# Side-chain edits in a nanobody against a Flavobacteriales DUF177 protein

Target, a DUF177 domain-containing protein from a Flavobacteriales bacterium: MDVLKPYRIPFRGLKEGIHQFEFRLDGAFFEEFENEELIDSSFSIDLELDKKPTFLELRFDFEGEFKTECDRCMEDLTLPIEGSRDLIAKENGDMDDEDIICIGMNDTEVDLSRVFYEAIVIALPLKRAHEESDCDPEVLNDLDTYSRSDSEEMDPRWEALKKLK

Starting binder, a 119-residue nanobody (VHH): QVQLVESGGGLVQPGGSLRLSCAASGSISLINIVGWYRQAPGEQRESVASMTSEGRTNYADSVKGRFTISRDNAKNTVALQMNSLKPEDTAVYYCHAKRELDPVAIRYWGQGTQVTVSS

The site comprised the target's His19–Arg24 strand, the helical residues Pro6 and Tyr7, and nearby loops. The binder's CDR3 lay along the strand, with residues 103, 105 and 107 forming backbone hydrogen bonds to target Arg24, Glu22 and Gln20, respectively. From the binder's framework, Gln3 hydrogen-bonded to target Lys15 and Trp109 to target Gln20.

All structures and binding effects described here were computed, and none was measured. Every edit was made in the binder, and each variant was compared with its parent, the best design up to that point. Numbering is sequential along each chain and follows no antibody scheme.

## 1. Arg107Tyr

Our calculations indicated that Arg107Tyr, in CDR3, favored complex formation. Arginine had packed against target Glu22 and formed a salt bridge with it. Tyrosine kept the packing and the backbone bond, replaced the salt bridge with a hydrogen bond, and also rested on target Gln20. Covering more of the strand apparently outweighed the lost charge pair. The edit was carried forward.

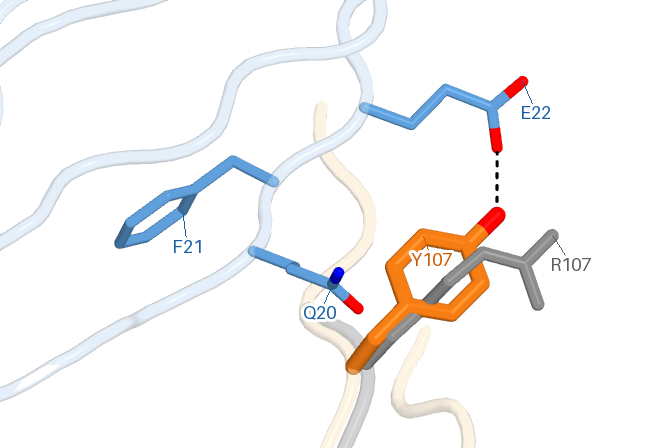
Arg107Tyr beside target Gln20, Phe21 and Glu22, with the old side chain in gray, the new one in orange and target residues in blue. Dashes in these pictures mark polar contacts in a single prediction; only those that persist from model to model count as bonds in the text.

## 2. Glu100Tyr and Asp102Arg

With the CDR3 edits Glu100Tyr and Asp102Arg, the binder was predicted to rank far below the parent. Glu100 had grazed target Arg24, and Asp102 had formed a salt bridge with it. The variant could not be placed reliably. Removing two acids and adding a positive charge near Arg24 may have caused repulsion. Both edits were discarded.

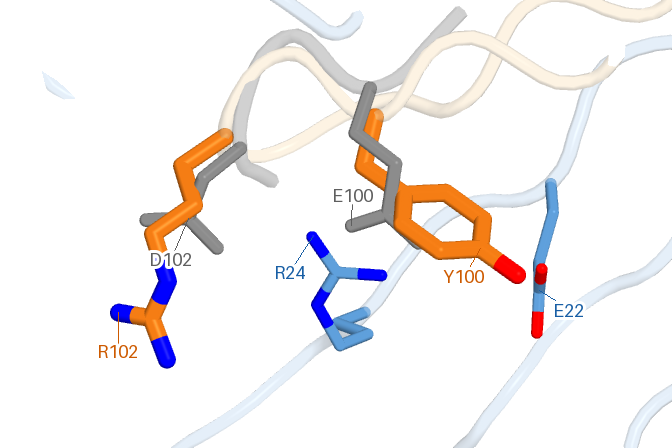
Glu100Tyr and Asp102Arg overlaid on the parent's pose, with target Glu22 and Arg24.

## 3. Lys98Arg

Lys98Arg, in CDR3, left predicted affinity about as it was. Lysine had formed a salt bridge with target Glu22, whereas arginine, though also positive, made no lasting target contact. That bridge therefore seemed to contribute little in this parent, which was retained.

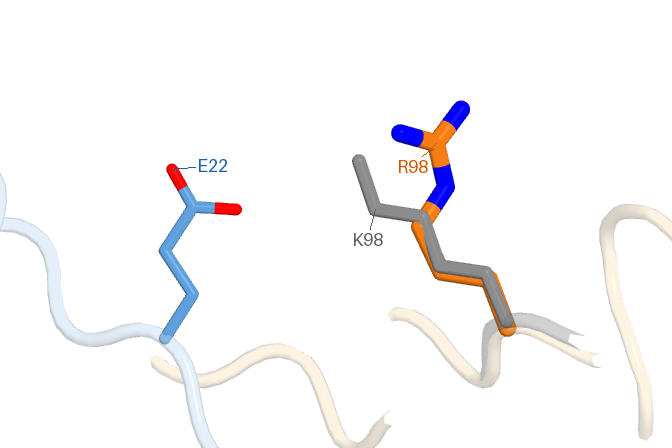
Lys98Arg with target Glu22.

## 4. Pro103Tyr and Ala105Gln

Relative to the parent, Pro103Tyr with Ala105Gln greatly weakened the modelled association. Pro103 had packed against target Pro6, Tyr7 and Arg24, and both positions had supplied backbone bonds to the strand. No dependable pose emerged. One or both larger side chains may have disturbed the pairing, and neither was kept.

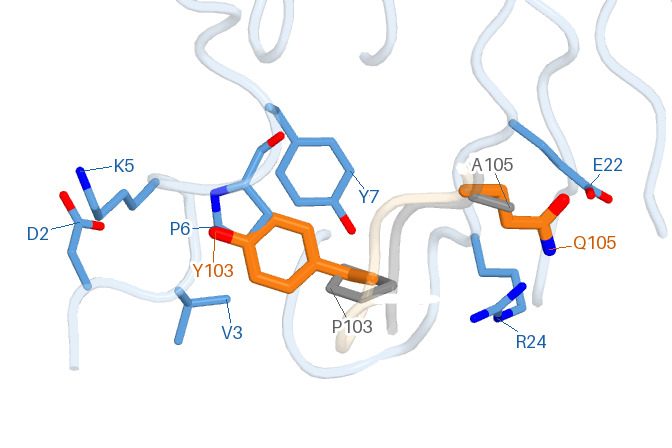
Pro103Tyr and Ala105Gln overlaid on the parent's pose, with target residues including Pro6, Tyr7, Glu22 and Arg24.

## 5. Asp102Tyr and Pro103Met

The variant carrying Asp102Tyr and Pro103Met behaved as an improved binder in the calculations. Position 102 exchanged its salt bridge with target Arg24 for packing on target Met1 and Pro6. Met103 lost proline's contact with Tyr7 but still packed on Pro6 and Arg24 and kept the backbone bond.

Elsewhere, binder Val104 gained contact with target Phe21 and lost it with Pro6, binder Gln3 packed on target Lys15, and the Lys98 salt bridge disappeared. An aromatic ring and a flexible methionine plausibly suited the nonpolar surface of Pro6, although their effects could not be separated. Both were carried forward.

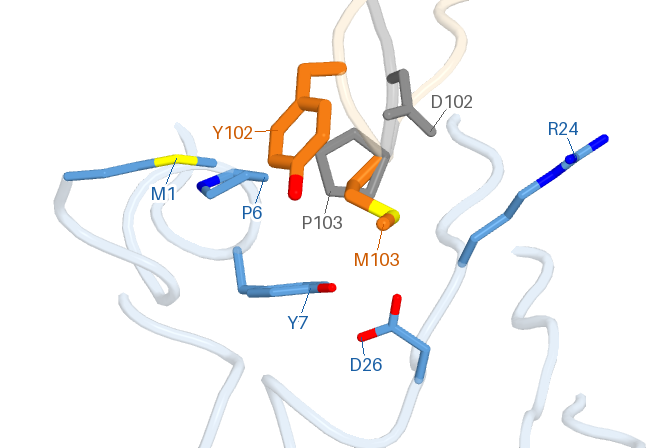
Asp102Tyr and Pro103Met with target Met1, Pro6, Tyr7, Arg24 and Asp26.

## 6. Tyr102Gly and Ala105Asn

When Tyr102Gly and Ala105Asn were introduced, the predicted complex was weaker. Glycine, having no side chain, gave up the packing on target Met1 and Pro6. Asn105 kept the backbone bond to target Glu22 and added another hydrogen bond to it, which apparently did not compensate. The parent was retained.

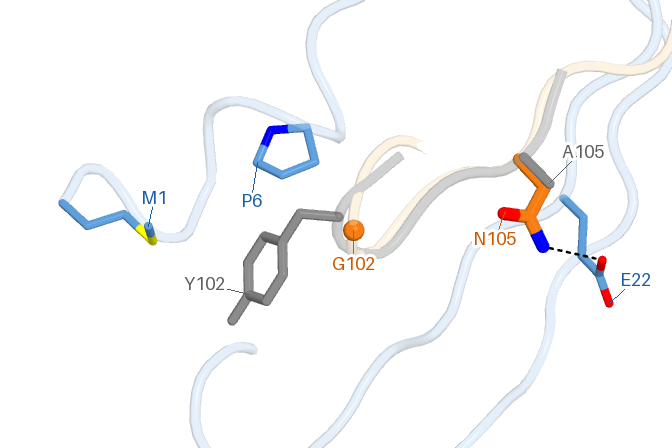
Tyr102Gly and Ala105Asn with target Met1, Pro6 and Glu22.

## 7. Val104Gln and Tyr107His

The calculations indicated that Val104Gln with Tyr107His favored complex formation. Valine had packed on target Phe21 and Phe23. Glutamine kept the Phe23 contact and used its amide to hydrogen-bond to the backbone of target Pro6. His107 reproduced tyrosine's contacts with target Gln20 and Glu22.

Binder Lys98 also regained its salt bridge with Glu22, and binder Ala105 packed against that residue. The new bond to Pro6 may have helped anchor the loop, but neither edit was tested alone. Both were carried forward.

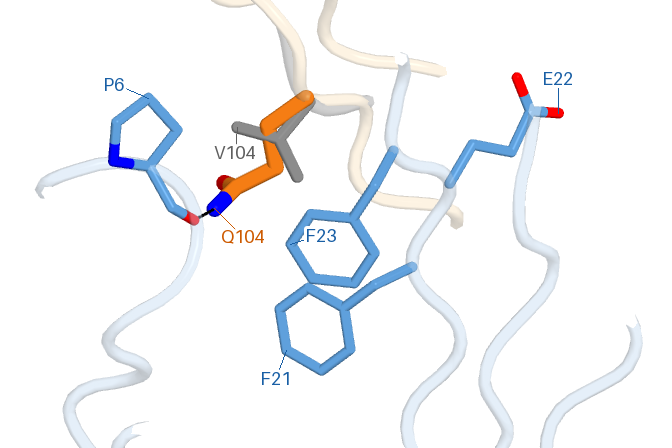
Val104Gln with target Pro6, Phe21, Glu22 and Phe23.

## 8. Lys98Tyr and His107Ser

With Lys98Tyr and His107Ser, the binder was expected to rank well below the parent. Both original side chains had engaged target Glu22, and histidine had also covered target Gln20. The variant's position was uncertain. Losing the positive charge and the ring together may have left this stretch of strand poorly held. The edits were dropped.

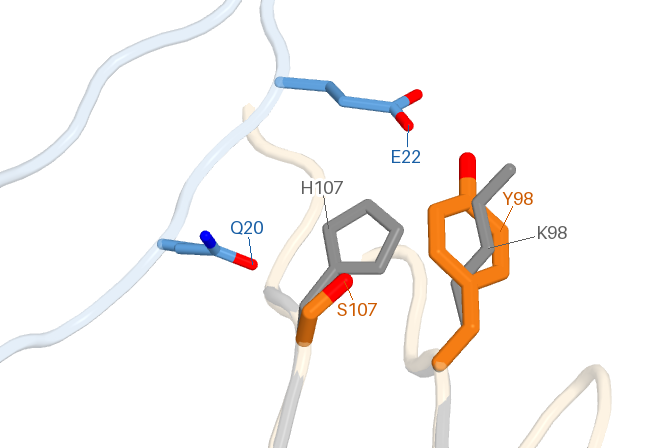
Lys98Tyr and His107Ser overlaid on the parent's pose, with target Gln20 and Glu22.

## 9. Tyr102Ile and Ala105Phe

Tyr102Ile with Ala105Phe sharply reduced predicted affinity. Isoleucine only brushed target Pro6, on which tyrosine had packed. Phe105 kept alanine's contacts with target Glu22 and extended to Arg24. The added contact brought no net benefit, perhaps because the packing on Pro6 had largely gone or the ring fitted poorly beside these charged residues. Neither edit was kept.

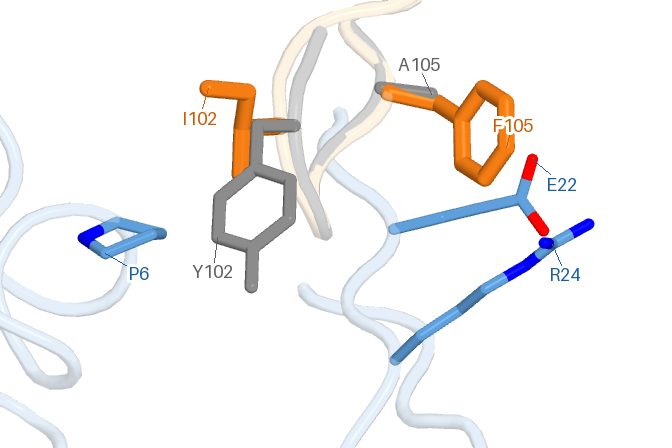
Tyr102Ile and Ala105Phe with target Pro6, Glu22 and Arg24.

## 10. Tyr102Glu and Gln104Thr

Compared with the parent, Tyr102Glu and Gln104Thr weakened the computed association. Glu102 left target Pro6 and made only marginal contact with Arg24, without a salt bridge. The shorter Thr104 still packed on target Phe23 but bonded to the backbone of Glu22 instead of Pro6. Releasing both links to Pro6 was a plausible cause, and the parent was retained.

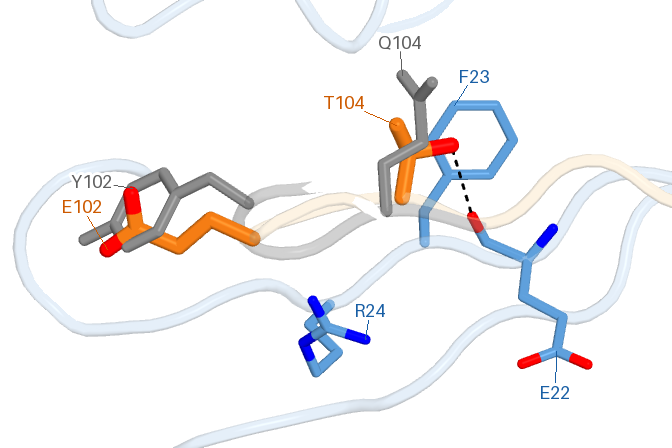
Tyr102Glu and Gln104Thr, with the parent overlaid on the variant's pose, beside target Glu22, Phe23 and Arg24.

## 11. Ile31Met and Lys98Arg

The variant with Ile31Met, in CDR1, and Lys98Arg behaved as an improved binder in the model. Neither residue at position 31 contacted the target consistently, and Arg98 preserved lysine's salt bridge with target Glu22. The contacts thus did not explain the gain. Lys98Arg alone had been neutral in variant 3, but in a different parent, so Met31 could not be credited with certainty. Both edits were carried forward.

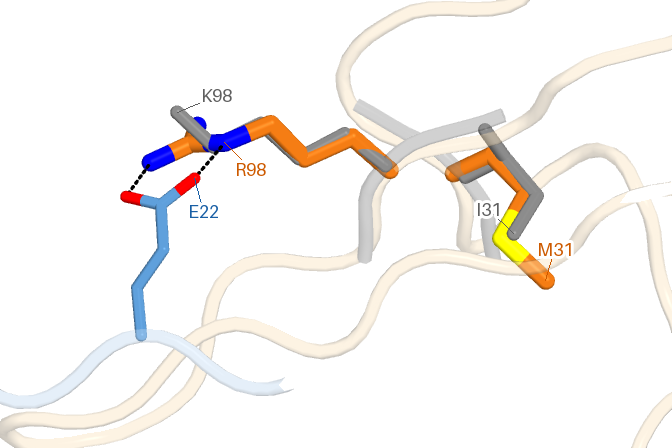
Ile31Met and Lys98Arg with target Glu22.

## 12. Tyr102Asn and His107Tyr

When Tyr102Asn and His107Tyr were introduced, the modelled complex was much weaker. The parent's rings had packed on target Pro6 and on Gln20 and Glu22, respectively, but no trustworthy pose was found for the variant. Because Tyr107 had been accommodated earlier, the small, polar Asn102 was the likelier cause. Both edits were discarded.

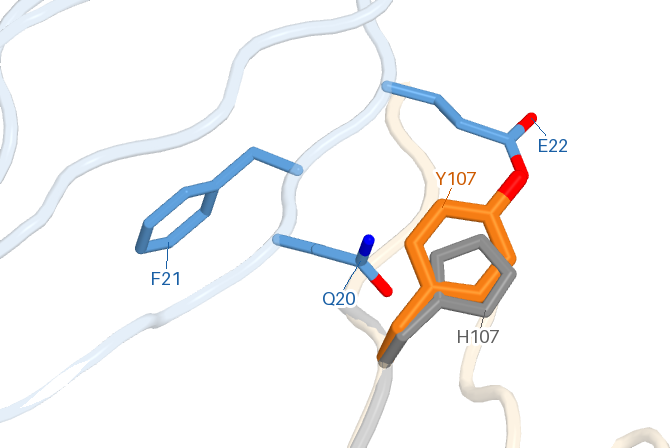
His107Tyr overlaid on the parent's pose, with target Gln20, Phe21 and Glu22.

## 13. Ala105Leu and His107Arg

Our calculations indicated that Ala105Leu with His107Arg strongly disfavored complex formation. Both original residues had bonded to the target strand and packed on Glu22, whereas the variant's binding mode was unresolved. Leucine may have crowded the strand, and arginine reinstated a residue that tyrosine had outperformed in variant 1. The parent was retained.

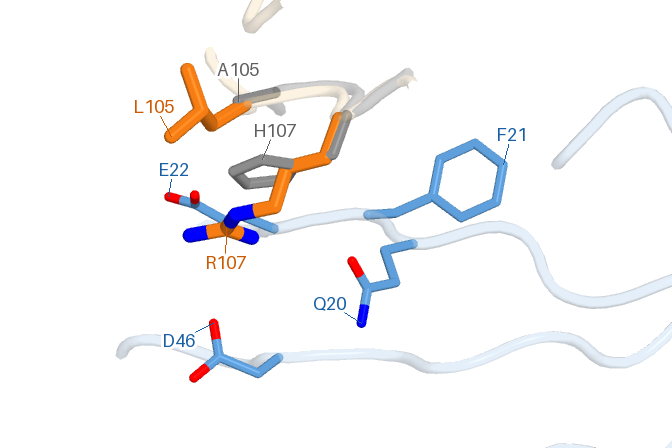
Ala105Leu and His107Arg overlaid on the parent's pose, with target Gln20, Phe21, Glu22 and Asp46.

## 14. Tyr102Phe and Ala105Gly

With Tyr102Phe and Ala105Gly, the binder fell far below the parent in predicted binding, and its pose was unreliable. The edits removed only a hydroxyl from the ring on target Pro6 and the methyl that had touched target Glu22. Glycine's flexibility may also have loosened the strand pairing. Neither edit was kept.

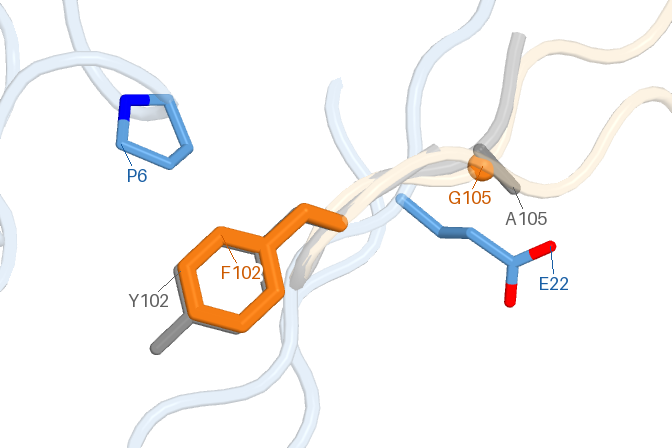
Tyr102Phe and Ala105Gly with target Pro6 and Glu22.

## 15. Ile106Leu

Ile106Leu, in CDR3, lowered predicted affinity. Both isomers packed on target Phe21, so the contacts offered no explanation. Isoleucine branches at its β-carbon and tends to favor an extended backbone, which may have suited a position between two strand-pairing residues. Ile106 was retained.

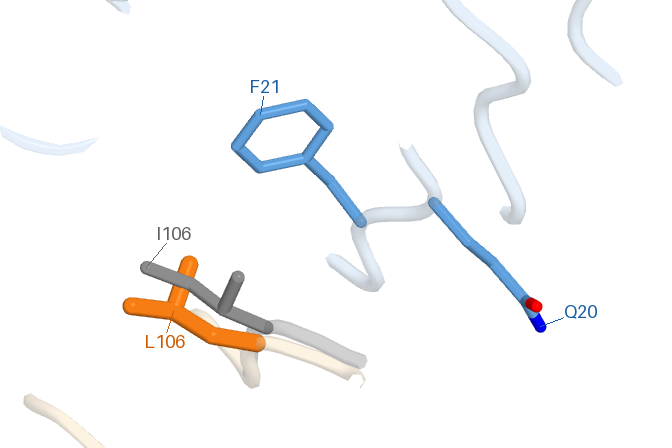
Ile106Leu with target Gln20 and Phe21.

## 16. Gln104Gly and His107Arg

Relative to the parent, Gln104Gly with His107Arg greatly weakened the predicted association. The variant could not be positioned with confidence. Glycine removed the side chain that had linked target Pro6 and Phe23, and arginine replaced the ring over Gln20 and Glu22. Either change could have contributed, and both were dropped.

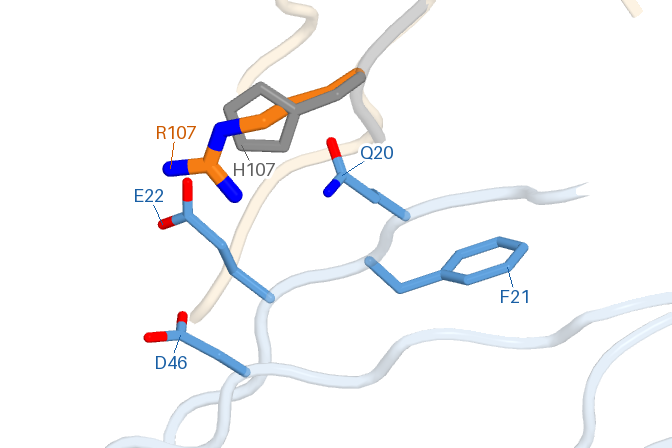
His107Arg overlaid on the parent's pose, with target Gln20, Phe21, Glu22 and Asp46.

## 17. Tyr102Phe and Ala105Ser

The variant with Tyr102Phe and Ala105Ser behaved as a severely compromised binder in the calculations. Phe102 still packed on target Pro6 and also reached Met1. Ser105 kept the backbone bond to target Glu22 but lost alanine's packing, and binder Arg98 lost its salt bridge. These losses pointed to disruption around Glu22, although a role for the tyrosine hydroxyl was not excluded. The parent was retained.

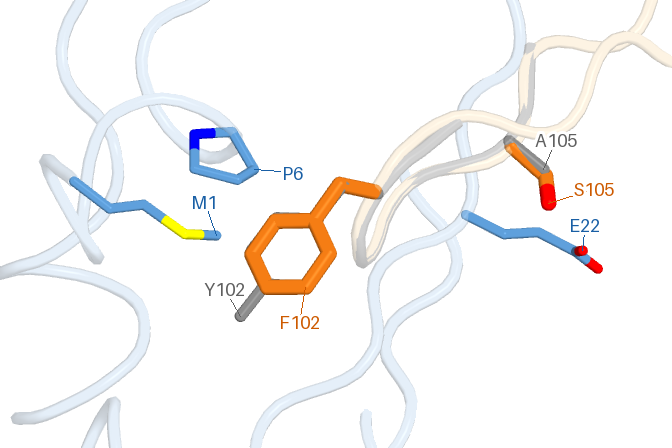
Tyr102Phe and Ala105Ser with target Met1, Pro6 and Glu22.

## Overall design and target preferences

Variant 11 was the best design, with a confidently modelled interface and a predicted ranking far above the start. It differed from the starting binder by Ile31Met, Lys98Arg, Asp102Tyr, Pro103Met, Val104Gln and Arg107His.

Final binder: QVQLVESGGGLVQPGGSLRLSCAASGSISLMNIVGWYRQAPGEQRESVASMTSEGRTNYADSVKGRFTISRDNAKNTVALQMNSLKPEDTAVYYCHARRELYMQAIHYWGQGTQVTVSS

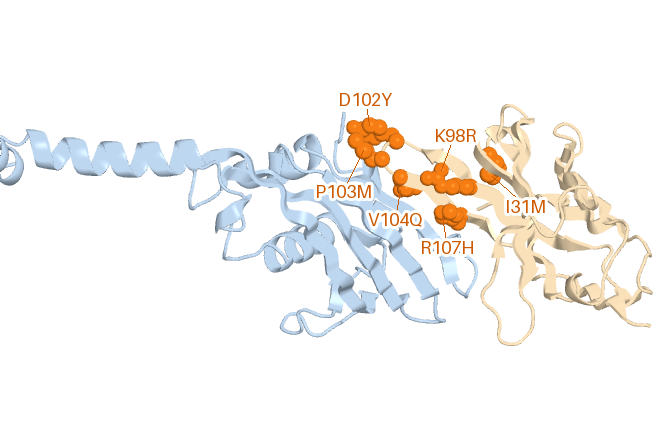
The whole final complex, with the target in pale blue, the binder in pale orange and side chains that differ from the start as orange spheres.

The predictions favored a CDR3 paired with the target's Gln20–Arg24 strand through the backbone of binder residues 103, 105 and 107. Near target Pro6, they favored tyrosine at 102, methionine at 103 to pack on Pro6, Arg24 and Asp26, and glutamine at 104 to bond to the Pro6 backbone while resting on Phe23.

Along the strand, they favored a small alanine at 105, isoleucine at 106 against target Phe21, and a hydrogen-bonding ring, histidine or tyrosine, at 107 over target Gln20 and Glu22. A positive residue at 98 could pair with Glu22, and framework Trp109 bonded to Gln20.

The changes to avoid were leucine at 106 and, more tentatively, replacement of Tyr102, Gln104 or Ala105, serine or arginine at 107, and added positive charge near target Arg24. These latter changes were seen only in paired edits, so their individual predicted costs remained uncertain.